User: The target is a DUF4404 domain-containing protein from Oceanospirillaceae, possibly a single domain of it: MPETAIKEQLQALHQALGEHPELDNETKQLMQQVAQDIENMEQGDASDIAAGLKEQVIHFDNDHPTLAAVVRQIIDTLGRIGV

The starting binder is a nanobody: EVQLVESGGGVVQPGGSLRLSCAASGFTYLPDSMYWYRQAAGIERELIASIRSSGSAYYVDSVKGRFTISRDNSENTMYLQMNSLRAEDTGLYYCTAYAKSDSSGDYTRLKNYWGQGTLVTVSS

Backbone model:
Amino acid sequence: MPETAIKEQLQALHQALGEHPELDNETKQLMQQVAQDIENMEQGDASDIAAGLKEQVIHFDNDHPTLAAVVRQIIDTLGRIGV
Amino acid sequence: EVQLVESGGGVVQPGGSLRLSCAASGFTYLPDSMYWYRQAAGIERELIASIRSSGSAYYVDSVKGRFTISRDNSENTMYLQMNSLRAEDTGLYYCTAYAKSDSSGDYTRLKNYWGQGTLVTVSS
Repeated sequence: MPETAIKEQLQALHQALGEHPELDNETKQLMQQVAQDIENMEQGDASDIAAGLKEQVIHFDNDHPTLAAVVRQIIDTLGRIGV
Repeated sequence: EVQLVESGGGVVQPGGSLRLSCAASGFTYLPDSMYWYRQAAGIERELIASIRSSGSAYYVDSVKGRFTISRDNSENTMYLQMNSLRAEDTGLYYCTAYAKSDSSGDYTRLKNYWGQGTLVTVSS
């Protein structure tokens, strides 16, 4: 179920954020806001959230590959929910 | 009401320079990240640069060293300085942000905001 997968992926996101204390607070707060938006999302929200995350993941690709991988999994799952 | 308004597009010769501006208004909080996209005819929009409120900037390889993104947080304005322009840089340039709307105290989710675009044409 996509809803079960997204819940597990949000747990992985929180864990990955904790493993990167060098991330600035603005990035951590932004990712926490995104997690809240996913938990509260309404019909049609998934595609908008995925688009915003695609923009954010470019900040992680070289420096934080584990975080980028988790965010990309979330993007993929949101794409399936939005369909 | 949230608005992003691009300006500074025009016609320029190869090797020339242009400076694009994006004025952001109607946000309760300054957007943490702002972005430039471009779209050539018949192609999907592509991200070319982004900038954080801290001033930290990111570029795709095709524009690195030629384009400089900056922002003035006091004016709520983002800029794209484009140098050494090439024919392949021709396209419609959009300013975007992923930010909260101007809402009176209630929970609101982040939303994607797009300007209408400013046209850049590089031709000899």

Where does it sit?

Model: It lies on a mostly helical surface where the target's acidic D24, E26, D37, D45, D48 and E55 mix with polar Q33, Q56 and H59 and hydrophobic L30 and I58. All three binder CDR loops take part, along with some framework. Numbering is sequential along each chain, with no antibody scheme. Structures and binding changes are computed rather than measured, reflecting how a prediction model rates each mutant's interface.

User: In the binder's CDR1, S33 only grazes target Q56 and H59. What does S33L do?

Model: Predicted affinity is lower than for the parent, meaning the best design so far. The mutant cannot be placed reliably, but leucine may be too bulky here.

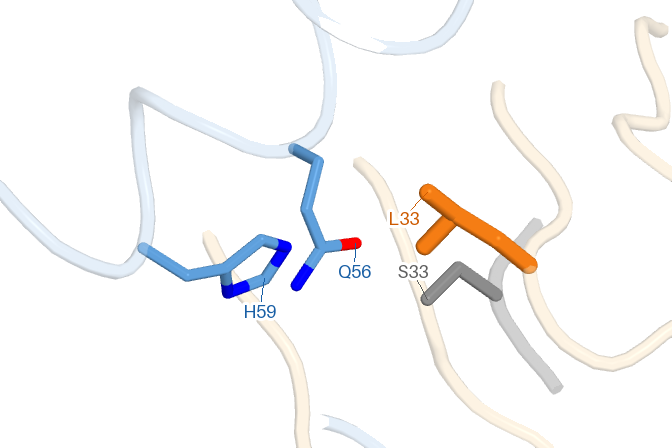
S33L near target Q56 and H59, with the old side chain gray, the new one orange and target residues blue. Each close-up shows one of several predicted models, with close polar atoms joined by dashes; the text follows the consensus of the predictions, so the two can differ.

User: And S33G, at the same lightly touching position?

Model: It scores far below the parent, again with an uncertain placement. Since both larger and smaller residues lose, serine's size and hydroxyl may matter together. S33 stays.

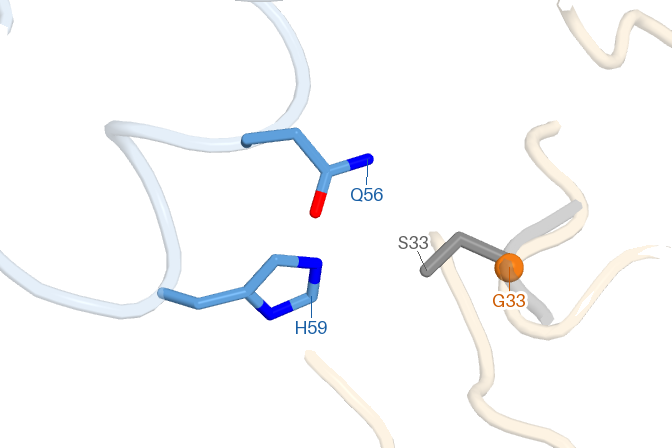
S33G with target Q56 and H59.

User: R52 in CDR2 forms a salt bridge with target D24, hydrogen-bonds to T27 and rests against H59. What about R52S?

Model: This edit is expected to reduce affinity sharply. No dependable complex emerges, but serine presumably lacks the reach and charge for those contacts.

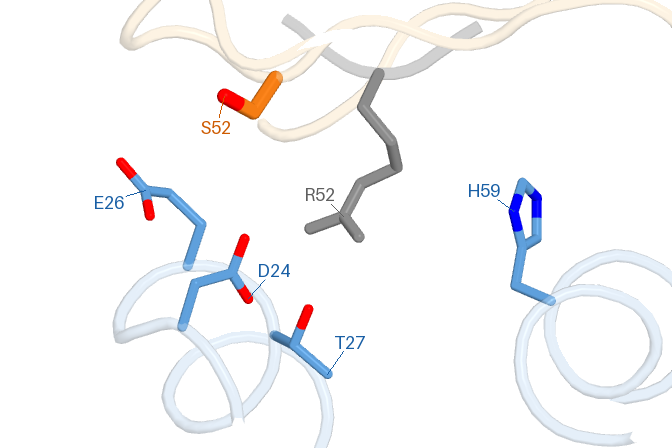
R52S with target D24, E26, T27 and H59.

User: Y98 in CDR3 lies against target G52. How does Y98D fare?

Model: Predicted affinity is much lower, and the new contacts are uncertain. A negative charge near target D48 and E55 is a plausible cause.

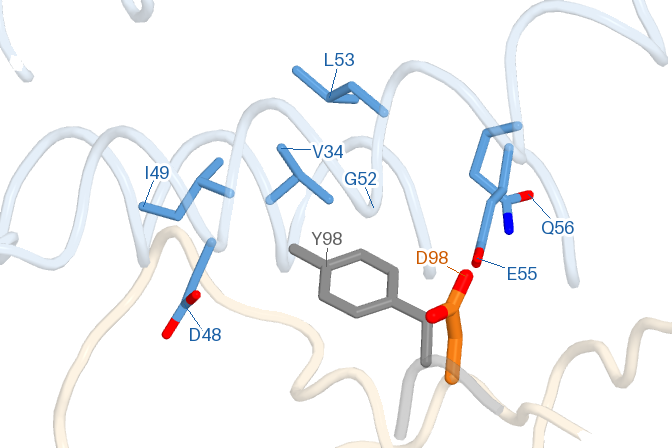
Y98D with target residues including D48, G52, E55 and Q56.

User: R109 in CDR3 leans on target D37 and D45 and makes salt bridges with D45 and D48. What happens with R109H?

Model: It is expected to hurt considerably. The model finds no convincing arrangement. Histidine is shorter and mostly neutral, so it probably cannot satisfy this cluster of acids.

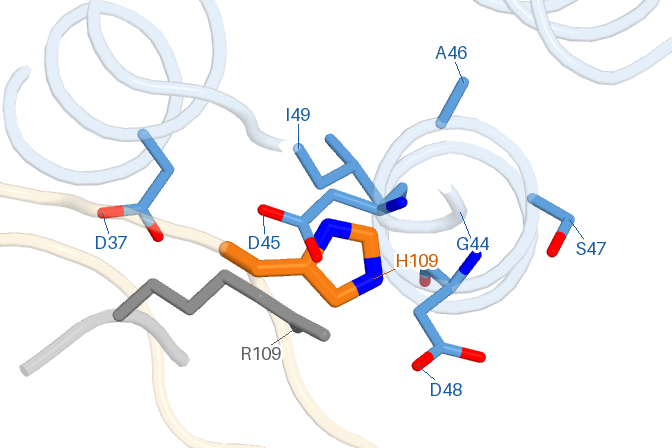
R109H with target residues including D37, D45 and D48.

User: K111, also in CDR3, has no consistent contact with the target. What does K111R do?

Model: It is expected to enhance affinity, and this mutant becomes the parent. R111 just brushes target D48, while binder N112 gains a hydrogen bond to that residue. The charge is unchanged, so the benefit may come from how the loop settles.

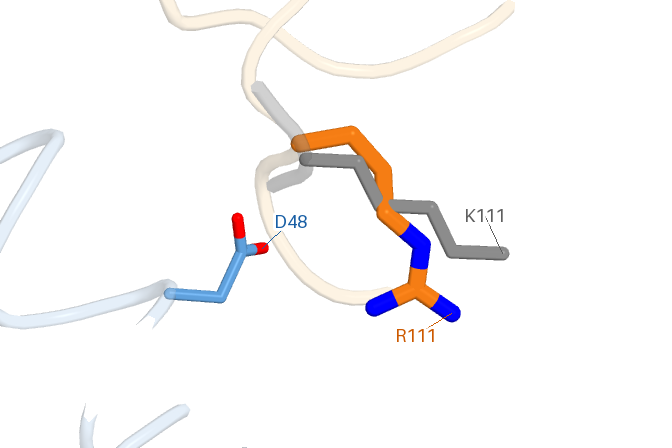
K111R with target D48.

User: Back at binder Y98, which lies against target G52, what about Y98Q?

Model: It scores above the parent and is carried forward with K111R. Q98 hydrogen-bonds to target Q56. Elsewhere, binder D32 is no longer close to the like charge of target E26 and now meets target L30, which binder L110 leaves. Binder R52 gains packing against E26, and binder S53 adds a backbone hydrogen bond to it. The ring appears dispensable, and a neutral amide probably offers a polar partner without aspartate's charge penalty.

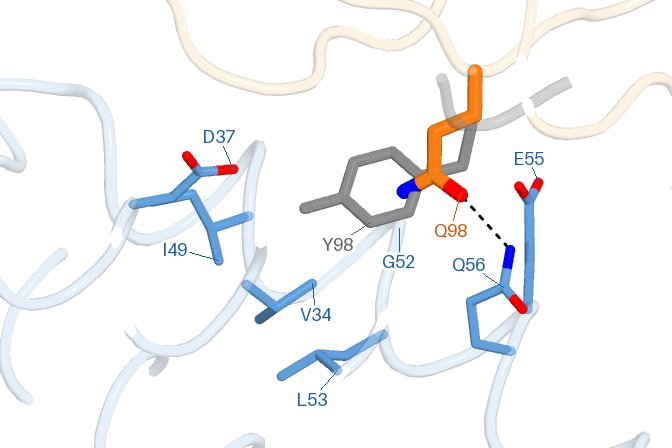
Y98Q with target residues including G52, E55 and Q56.

User: S54 in CDR2 hydrogen-bonds to target E26. How does S54R compare?

Model: Predicted affinity is far lower. The binder adopts a different pose, with R54 against target E42 and linked to it by a backbone hydrogen bond. Arginine may not fit where serine meets E26, however suitable its charge looks.

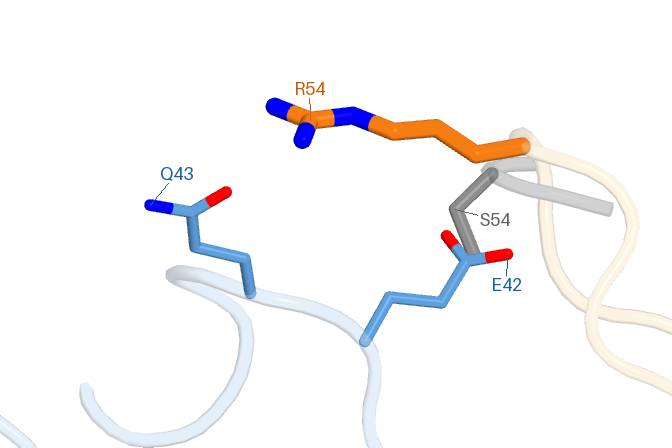
S54R with target E42 and Q43.

User: L110 in CDR3 sits against target Q33, and its backbone hydrogen-bonds to D37. What about L110N?

Model: This mutant scores well below the parent and has no reliable pose. Asparagine could make the same backbone bond, which suggests that leucine's nonpolar side chain helps seat the loop.

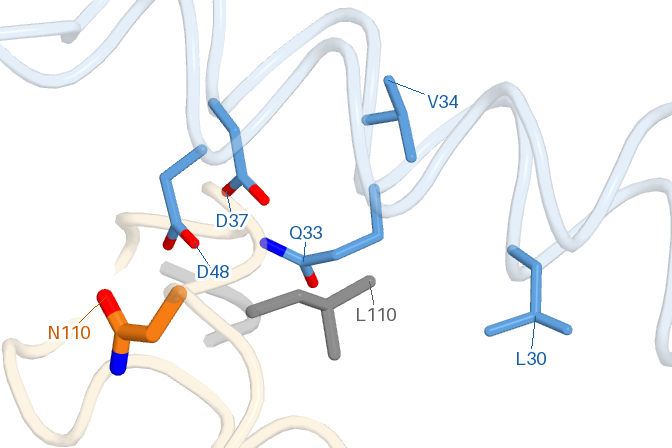
L110N with target residues including L30, Q33, V34 and D37.

User: Binder R109 now contacts target D37, D45, D48 and I49, keeping its salt bridges. What does R109Y do?

Model: It is expected to reduce affinity greatly, and the placement is unclear. Like histidine, tyrosine offers a ring in place of a long, positive side chain, so lost charge pairing is the likely shared problem.

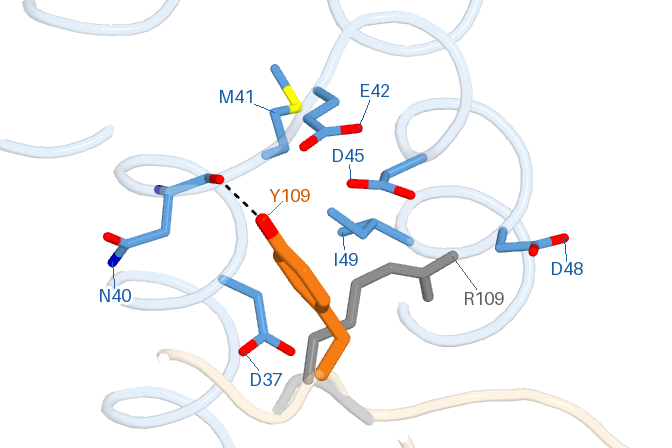
R109Y with target residues including D37, D45, D48 and I49.

User: Binder R52 now pairs with target D24, hydrogen-bonds to T27 and Q56, and lies along E26, L30 and H59. What about R52F?

Model: Predicted affinity is much lower, with no trustworthy structure to inspect. Phenylalanine supplies bulk that serine lacks, yet both lose, pointing to arginine's charge and hydrogen bonding.

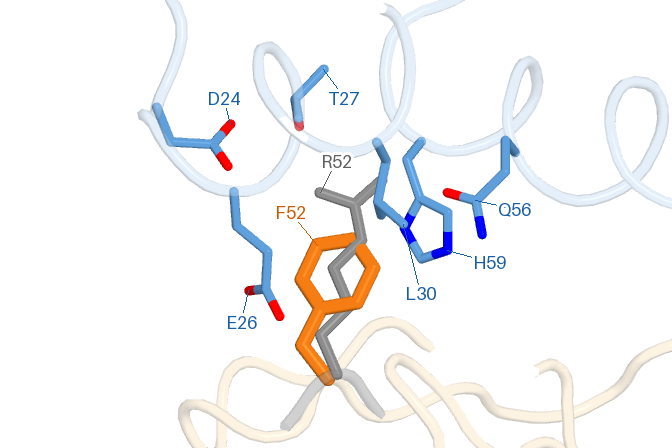
R52F with target D24, E26, T27, L30, Q56 and H59.

User: Y107 in CDR3 covers target Q36, D37 and N40, and hydrogen-bonds to Q33 and D37, including the D37 backbone. How does Y107R fare?

Model: It is expected to hurt badly. The pose shifts, R107 finds no steady partner, and binder R109 loses its packing against target D48 and I49. A flexible cation apparently cannot replace tyrosine's fit on this helix.

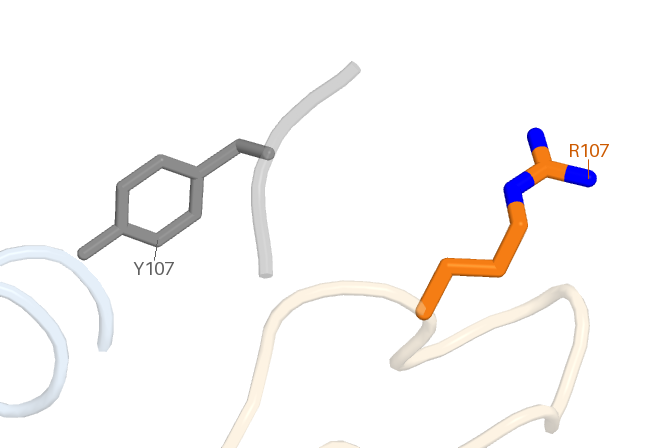
Y107R, with no target residue close enough to be drawn.

User: And Y107G, replacing that same tyrosine on target Q33, Q36, D37 and N40?

Model: It also scores far below the parent. The binding arrangement is unresolved, but removing both ring and hydroxyl probably costs the loop an anchor.

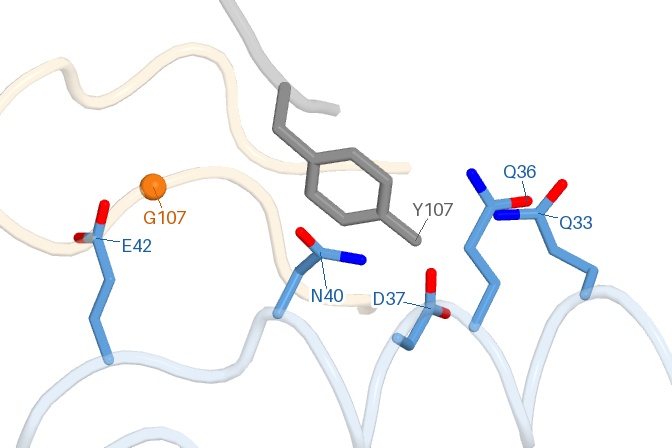
Y107G with target Q33, Q36, D37, N40 and E42.

User: Y35 in CDR1 presses against target E55 and hydrogen-bonds to Q56. What does Y35W do?

Model: Predicted affinity is about the same, so the parent keeps Y35. Tryptophan retains the E55 packing without the Q56 bond. That bond may contribute little, or the larger ring may compensate.

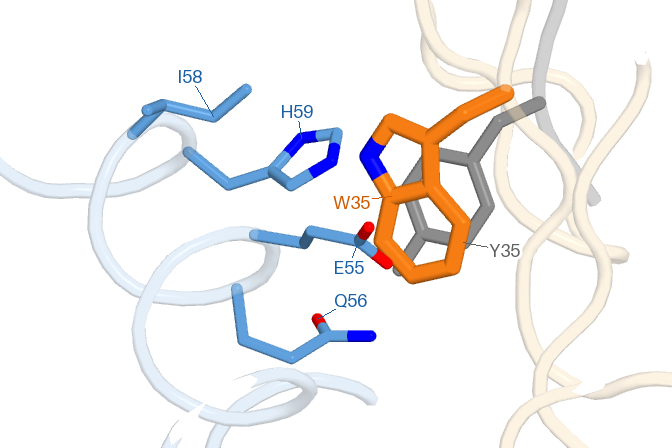
Y35W with target E55, Q56, I58 and H59.

User: D106 in CDR3 makes no lasting target contact. What about D106G?

Model: It is expected to help, and it joins K111R and Y98Q in the parent. G106 has no steady contact either, but binder T108 gains a backbone hydrogen bond to target Q33, while binder R109 loses packing against D48 and I49. The contacts alone do not explain the gain. Glycine may let the loop adjust, or removing a negative charge may ease repulsion from the acidic target.

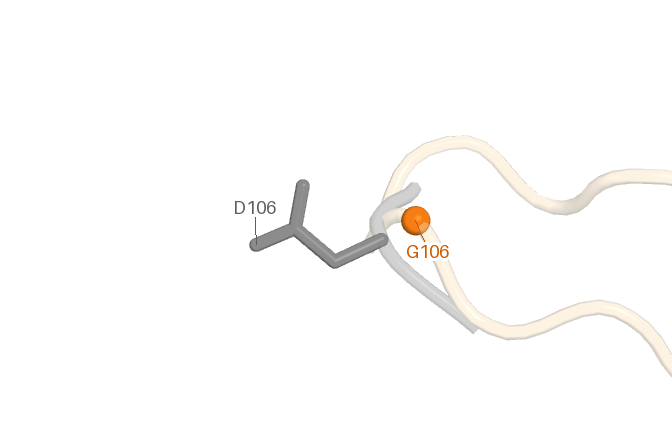
D106G, with no target residue near enough to be drawn.

User: Y58 in CDR2 rests on target I58. How does Y58H compare?

Model: It scores roughly level with the parent and is not kept. H58 still meets I58, and binder L110 regains contact with target L30. Either ring seems adequate here.

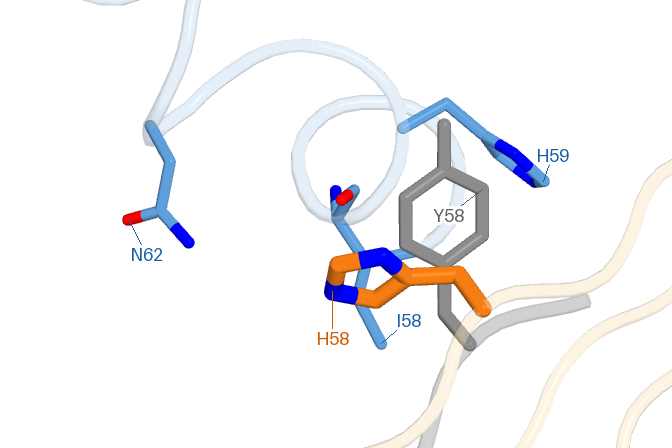
Y58H with target I58, H59 and N62.

User: Which design comes out best overall?

Model: Y98Q+D106G+K111R, whose predicted affinity is far higher than the starting binder's and whose interface is modelled with confidence: EVQLVESGGGVVQPGGSLRLSCAASGFTYLPDSMYWYRQAAGIERELIASIRSSGSAYYVDSVKGRFTISRDNSENTMYLQMNSLRAEDTGLYYCTAQAKSDSSGGYTRLRNYWGQGTLVTVSS

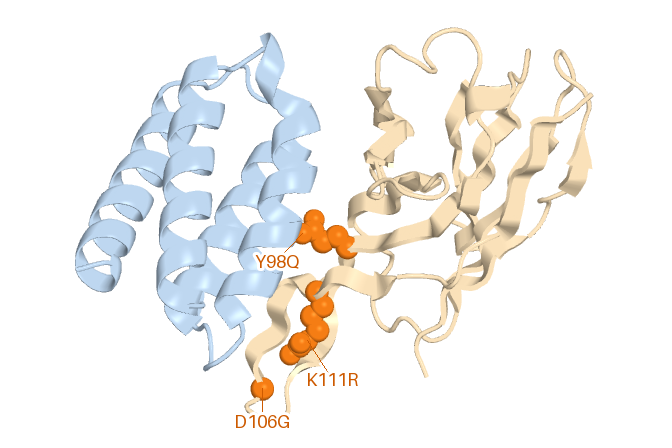
The whole final complex, with the target pale blue, the binder pale orange and the positions of Y98Q+D106G+K111R shown as orange spheres.

User: What does this target want from a binder?

Model: The predictions favor arginine at binder position 52, facing target D24, and at 109, facing D45 and D48. They also favor tyrosine at 107 and leucine at 110 against the target helix bearing Q33 and D37. Every replacement tried at these positions is expected to reduce affinity sharply.

Around those anchors, they favor neutral polar side chains: binder S33 and Q98 hydrogen-bond to target Q56 in the final model, and binder S54 to E26. Either ring tried at binder positions 35 and 58 serves about equally. Framework Y37 and L47 contact target E55 and I58, respectively, but their importance is untested. Binder positions with little direct contact also count, with glycine preferred at 106 and arginine at 111.

The predictions argue against aspartate at binder 98 or 106, leucine or glycine at 33, and adding arginine merely because the target is acidic. At 54 and 107, it displaces a well-placed hydrogen-bonding residue and is expected to hurt greatly.